Designing a nanobody against 2-dehydropantoate 2-reductase

The target is 2-dehydropantoate 2-reductase from the Pseudomonas syringae group: MANLQQARWQKLVWNVPYNGLSALLQTSTSQLMTDPDSQALIQALMDEVVQGAQACGHALPPGFAQHLFTVTQSMPDYRPSMYHDLVEKRPLELEAIYARPLAAALAAGFNMPRVRALYQALAFIDRANRSANEE

The starting nanobody, numbered sequentially rather than by an antibody scheme: QVQLVESGGGLVQPGGSLRLSCAASGFTLSDYAVSWVRQAPGEGFEWVSSIDPSGSTKDGDSAKGRFTTSRDDAKNTLYLQMSNLQPEDTGVYYCATILRDSSGEDHASWGQGTQVTVSS

Here is the predicted structure of the unmutated complex.
């Protein structure tokens, strides 16, 4: 049970900044990693997720966020699944990546304001996509 | 289940050589870019090298001229051939990737690492 929740929080450290920002800014991980302002935002988002996980009782391994940052910096260009969902006007996976983690952290007494702002921006886009995707 | 297992580390003298292995299971290694990263005691992670699906490699400054990254597709295994090792190469070496698993979810994966120690 704790191991499953820790694994979910580990995935969020990458998915929150990279899925969200690639979709919002319509760019790839390689381009995000070449700009100092987007790098700083990614690190701040990662820090919030790490602290959110800790607040919920699911401490992550030491250096986990820095390791993910280094790996992503070293990789060739990659467009995460949410980038593709937005381009194809498919529903975005906002409940699992943003709403549930935000609610869980808040219930544990920790607010993730940058994650919330990213979620709110993406939710606007997702509503537009759902309207355009008339069954 | 996605898994990466590093091996081949050990104790070597300065100037020595080692070949590290990274065995992948649960996914096809050649479908993704894969990196070698390392962490010295008390320090952050440092990128060593990467290989992309086409087999093209890119090396970090610390690896240029000394380390060669290769991939054996039949064995689903990544290699790091290290030569002329120096004490500053001491650390835990990991292979790592960012992939989409069978459930369609993006995630980072890496192994538990293999220790390389270069004694002066």
């Amino acid at each position: 049970m704790a191991n499953l929740q820790q694994a979910r929080w580990q995935k969020l450290v990458w998915n929150v900044p990279y899925n969200g920002l690639s979709a919002l800014l319509q760019t790839s991980t390689s381009q995000l990693m070449t700009d100092p302002d987007s790098q700083a935002l990614i690190q701040a988002l990662m820090d919030e997720v790490v602290q959110g996980a800790q607040a919920c009782g699911h401490a992550l391994p030491p250096g986990f966020a820095q390791h993910l940052f280094t790996v992503t910096q070293s990789m060739p260009d990659y467009r995460p699944s949410m980038y593709h969902d937005l381009v194809e006007k498919r529903p975005l996976e906002l409940e699992a990546i943003y709403a549930r983690p935000l609610a869980a952290a808040l219930a544990a007494g920790f607010n993730m304001p940058r994650v919330r702002a990213l979620y709110q921006a993406l939710a606007f886009i997702d509503r537009a996509n759902r309207s355009a995707n008339e069954e | 289940q996605v898994q990466l297992v590093e091996s081949g580390g050990g104790l070597v003298q300065p100037g020595g050589s080692l070949r590290l292995s990274c065995a992948a299971s649960g996914f096809t290694l050649s479908d993704y870019a894969v990196s070698w990263v390392r962490q010295a005691p008390g320090e952050g992670f440092e990128w060593v090298s990467s290989i992309d699906p086409s087999g093209s490699t890119k090396d970090g400054d610390s690896a240029k001229g000394r380390f060669t990254t290769s991939r054996d597709d039949a064995k689903n295994t990544l290699y790091l051939q290290m030569s002329n090792l120096q004490p500053e190469d001491t650390g835990v070496y990991y292979c790592a990737t960012i992939l989409r698993d069978s459930s369609g979810e993006d995630h980072a994966s890496w192994g538990q690492g293999t220790q390389v120690t270069v004694s002066s």

All structures and binding effects described here are predicted by a model, and none is an experimental result.

What do I98D and R100F, both in CDR3, do to the starting nanobody? The model finds this design much less likely to bind. Originally Ile98 packs against the target's Trp14 and Val71, and Arg100 against its Ser81; now no reliable pose emerges. A charge beside that nonpolar patch may be costly, but the two substitutions cannot be separated. The starting nanobody remains the template.

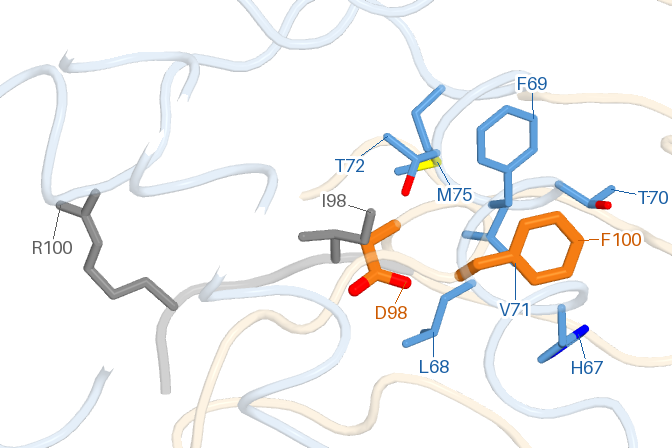
I98D and R100F on the earlier pose, with old side chains gray, new ones orange and target residues, including Val71 and Met75, blue. Each close-up shows one of several predicted models, with close polar atoms joined by dashes; the text goes by what most predictions agree on, which may be fewer bonds.

How does A33Q in CDR1 fare? Binding becomes far less likely, by the model. Ala33 rests against the target's Met75 and Pro76, whereas the glutamine design cannot be placed with confidence. A long polar side chain probably fits poorly where a methyl group sat.

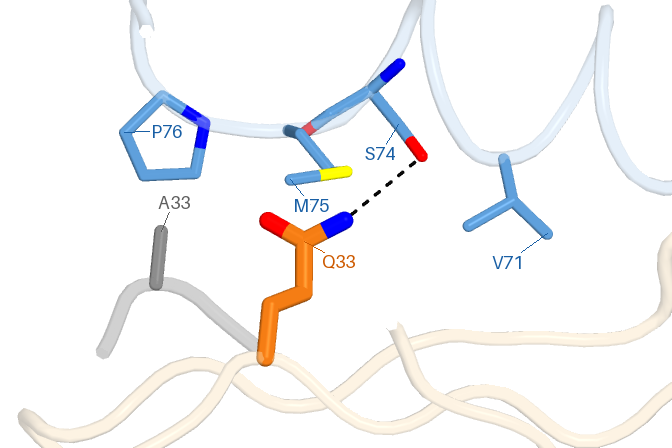
A33Q with target residues Ser74, Met75 and Pro76.

What about P53E in CDR2 with H107P in CDR3? The pair is predicted to be much less likely to bind. Pro53 has no steady contact, while His107 packs on the target's Lys11. The new pose is uncertain, and either removing or adding a rigid proline could disturb a loop.

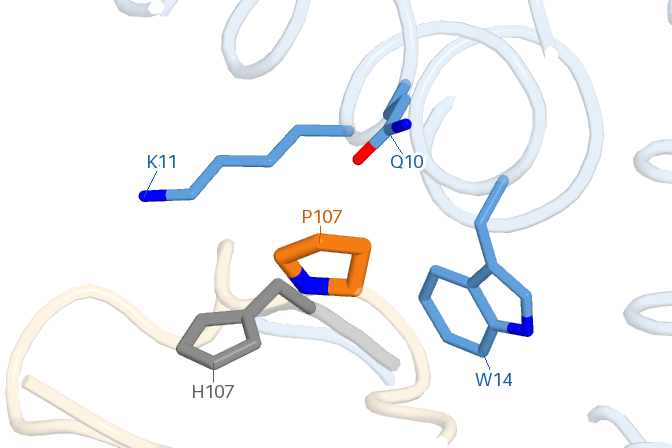
H107P with target residues Gln10, Lys11 and Trp14.

What happens with A33V? By the model, it is less likely to bind, though the drop is smaller than with glutamine. No dependable pose replaces alanine's packing on the target's Met75 and Pro76. Valine is nonpolar too, so size appears to matter here.

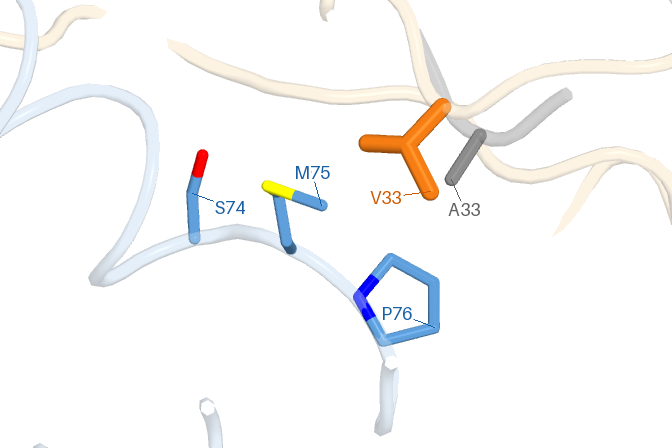
A33V with target residues Ser74, Met75 and Pro76.

How do S50T in CDR2 and I98S compare with the template? This design is more likely to bind, by the model, and becomes the new template. Ser50 hydrogen-bonds to the backbone of the target's Ser74, whereas Thr50 only grazes Pro76. Residue 98 trades the target's Trp14 and Val71 for Tyr78. The nanobody shifts, bringing its framework Val37 and Phe45 against the target's Ser74 and Val71. That repositioning may help, but neither substitution can be credited alone.

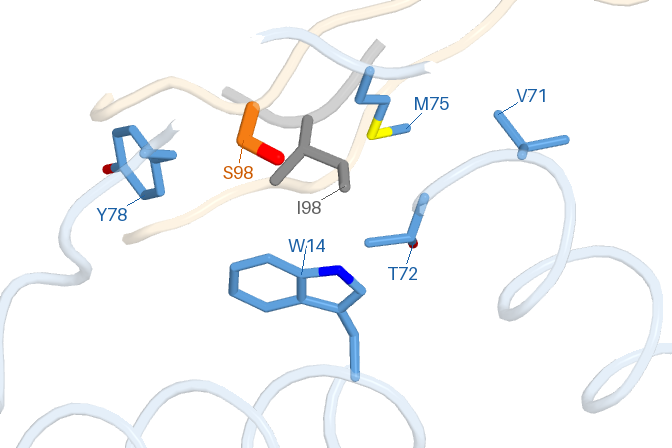
I98S with target residues Trp14, Val71, Met75 and Tyr78.

What follows from adding L99R and D106I in CDR3? The model rates binding as far less likely and settles on no pose. In the template, Leu99's backbone hydrogen-bonds to the target's Tyr78, and Asp106 to its Asn19, Tyr78 and Ser81. Isoleucine's side chain cannot make such bonds, a plausible cause, though Arg99 may contribute.

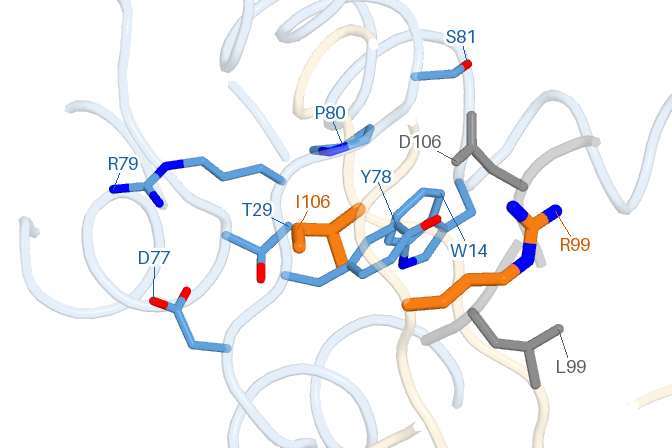
L99R and D106I on the earlier pose, with target residues Tyr78, Pro80 and Ser81.

And H107Y by itself? It leaves the nanobody much less likely to bind, by the model. His107 only brushes the target's Lys11, yet with tyrosine the pose becomes unreliable. So slight a contact does not explain the result.

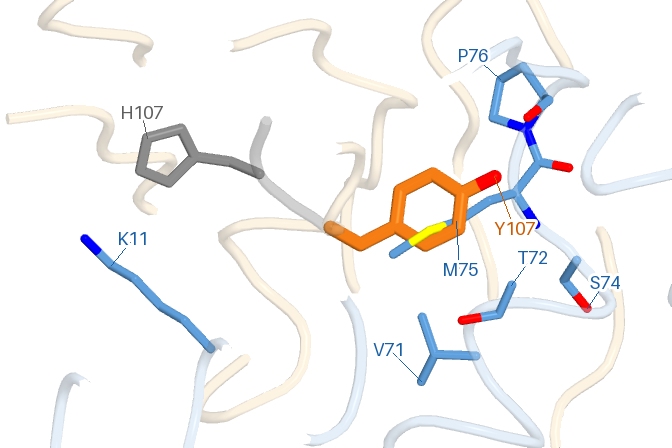
H107Y on the earlier pose, with target residues including Lys11 and Met75.

What is the effect of A108E in CDR3? The predicted likelihood of binding falls sharply. Ala108 lies against the target's Trp14 and Met75, and glutamate yields no trustworthy pose. This nonpolar spot probably accommodates its length and charge poorly.

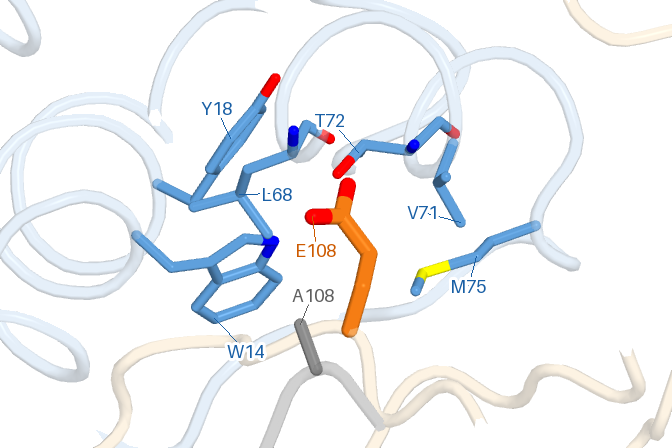
A108E on the earlier pose, with target residues Trp14, Val71 and Met75.

How do R100E and D106F fare together? The model judges them far less likely to bind. Arg100 touches the target's Ser81 and bonds to its Tyr78 through the backbone, while Asp106 holds the polar network around those residues. No clear pose survives. Losing that network is again a plausible cause, although the charge reversal at 100 could matter too.

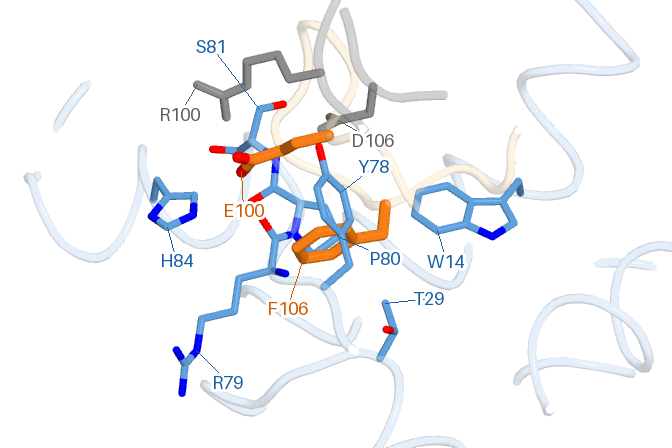
R100E and D106F on the earlier pose, with target residues Tyr78, Pro80 and Ser81.

What if S98I is paired with G104R in CDR3? The design is less likely to bind, by the model. Ile98 exchanges the target's Tyr78 for Trp14, Val71 and Met75. Where Gly104 hardly meets the target's Ser81, Arg104 makes a backbone hydrogen bond to it and salt bridges to Asp85 and Glu93, but nears the positive Arg90. Repulsion, or the framework contacts lost as the pose shifts, may outweigh these gains.

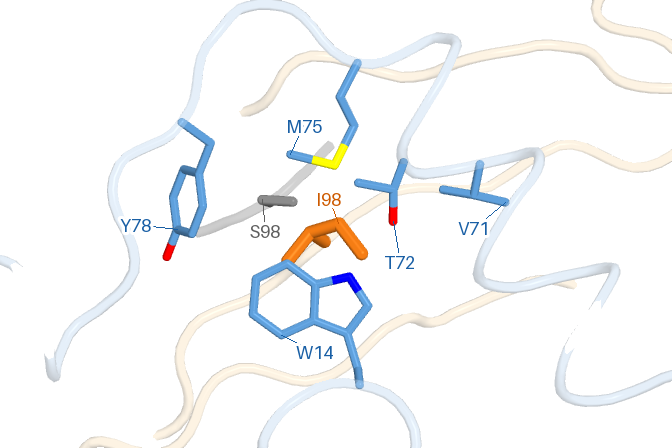
S98I with target residues Trp14, Val71, Met75 and Tyr78.

What about S98L with H107Y? The model finds this pair much more likely to bind, and it becomes the template. Residue 98 leaves the target's Tyr78 to pack on Trp14 and Met75, and Tyr107 packs on the Lys11 that histidine only skimmed. The pose shifts, restoring a hydrogen bond from the nanobody's Ser35 to the target's Ser74. Since H107Y alone did poorly, leucine seems important, perhaps by setting a pose that suits tyrosine.

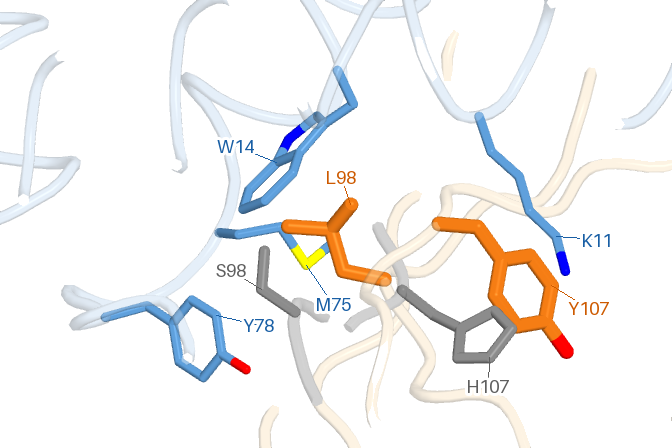
S98L and H107Y with target residues Lys11, Trp14, Met75 and Tyr78.

How does L98F alter the picture? Binding is much less likely, by the model. Phenylalanine keeps leucine's contacts with the target's Trp14 and Met75 and adds Pro76 and Tyr78. However, the nanobody moves, losing the bond from its Ser35 to the target's Ser74 and framework packing on the target's Gly63 and Thr70. The ring may be too bulky for the previous pose.

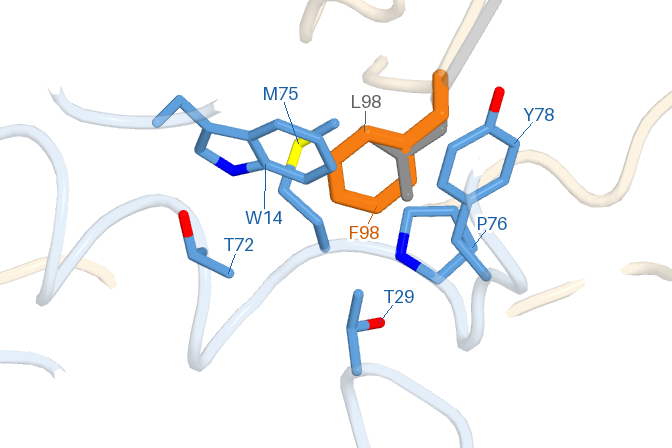
L98F, with the old binder laid onto the new pose, beside target residues Trp14, Met75, Pro76 and Tyr78.

What comes of D106R with Y107F? This design is predicted to be far less likely to bind. Asp106 hydrogen-bonds to the target's Asn15 and Tyr78, and Tyr107 packs on its Lys11; their replacements have no convincing pose. Reversing a charge seems more disruptive than removing a hydroxyl, but neither is tested alone.

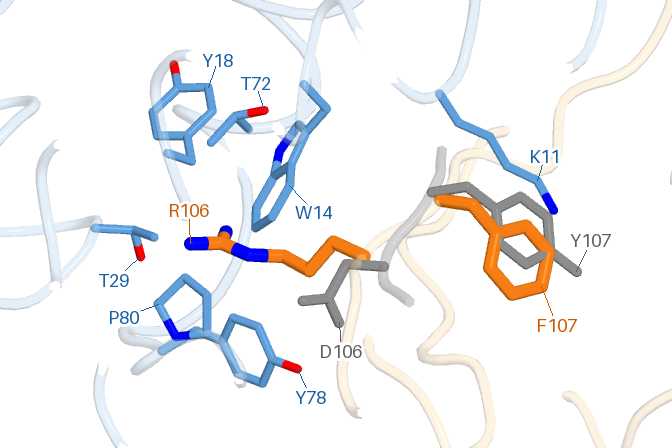
D106R and Y107F on the earlier pose, with target residues Lys11, Trp14 and Tyr78.

How do L98I and G104R fare on this template? By the model, they make binding much less likely. Isoleucine keeps the target's Trp14 but loses Met75. Arg104, replacing a glycine with little contact, bonds to the target's Ser81 and Asp85 but again approaches Arg90. Framework packing on the target's Thr70 also disappears. Either isoleucine's different branching or the arginine could be responsible.

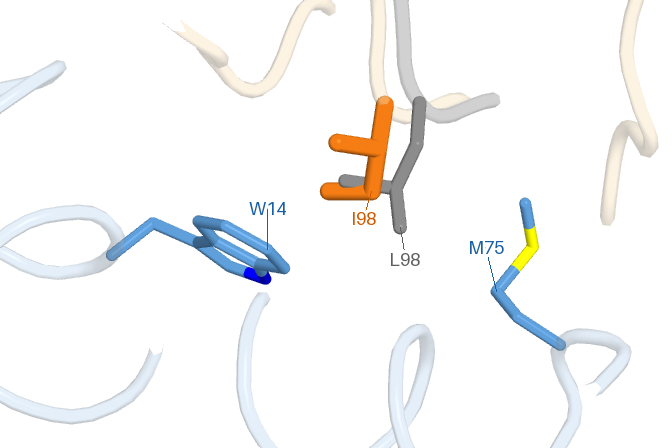
L98I with target residues Trp14 and Met75.

What does D106E do? The nanobody becomes more likely to bind, by the model, and this design is the new template. Glutamate keeps aspartate's contacts with the target's Trp14, Asn15 and Tyr78, adding packing on Pro80 and hydrogen bonds to Asn19 and Ser81. Its extra methylene probably lets the carboxylate regain partners that aspartate reached in earlier poses.

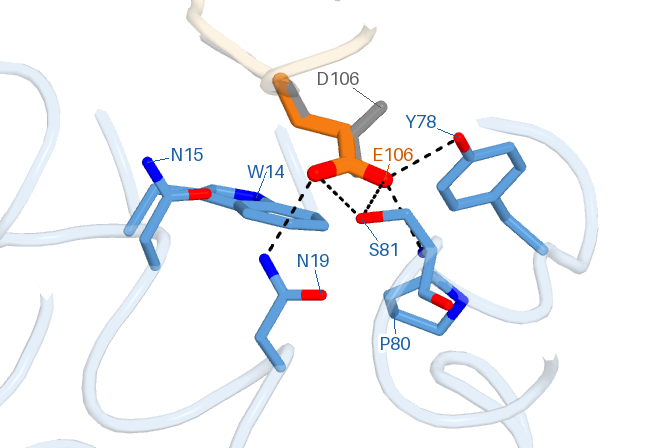
D106E with target residues Trp14, Asn15, Asn19, Tyr78, Pro80 and Ser81.

What about A33L with L98R? The model makes this combination far less likely to bind. Ala33 packs on the target's Pro76, and Leu98 on its Trp14 and Met75; the new design cannot be placed reliably. Crowding at 33, a charge at 98, or both could explain it.

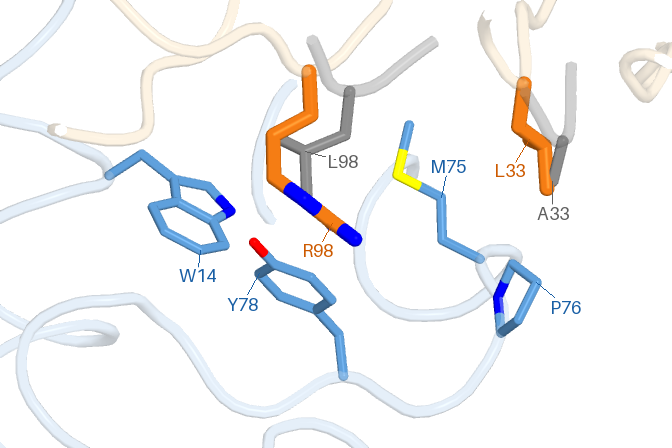
A33L and L98R with target residues Trp14, Met75, Pro76 and Tyr78.

The best design overall carries S50T, I98L, D106E and H107Y. By the model, it has a confident interface and is much more likely to bind than the starting nanobody: QVQLVESGGGLVQPGGSLRLSCAASGFTLSDYAVSWVRQAPGEGFEWVSTIDPSGSTKDGDSAKGRFTTSRDDAKNTLYLQMSNLQPEDTGVYYCATLLRDSSGEEYASWGQGTQVTVSS

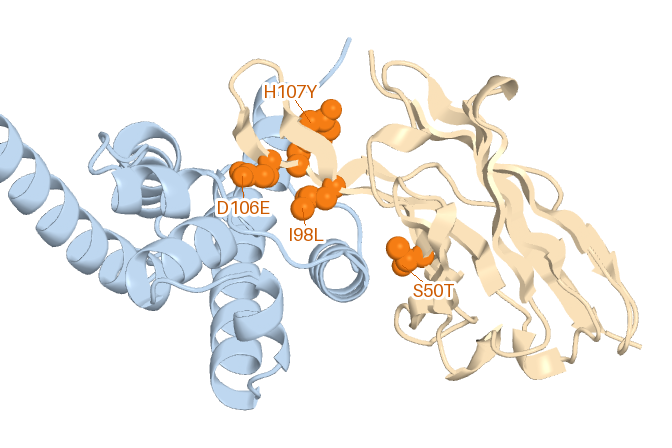
The final complex, with the target pale blue, the nanobody pale orange and side chains that differ from the start as orange spheres.

What, then, does this target want? The predictions favor leucine at nanobody position 98 against the target's Trp14 and Met75, and an acid at 106, preferably glutamate, bonding to its Asn19, Tyr78 and Ser81. Tyr107 and Asp101 meet the target's Lys11, though tyrosine is favored only alongside Leu98. Small Ala33 sits by the target's Pro76, and the hydroxyl-bearing Ser35 and Thr50 bond to its Ser74. Nonpolar framework residues Val37, Phe45, Trp47, Tyr94 and Trp110, all left unchanged, cover the target helix from Phe64 to Ser74.

The predictions disfavor enlarging Ala33, phenylalanine at 98 and, in the pose tested, glutamate at 108. On evidence from paired substitutions only, they also disfavor a charge at 98, arginine at 104 and losing the acid at 106. Extra contacts at one residue appear to help only when the rest of the interface keeps its fit.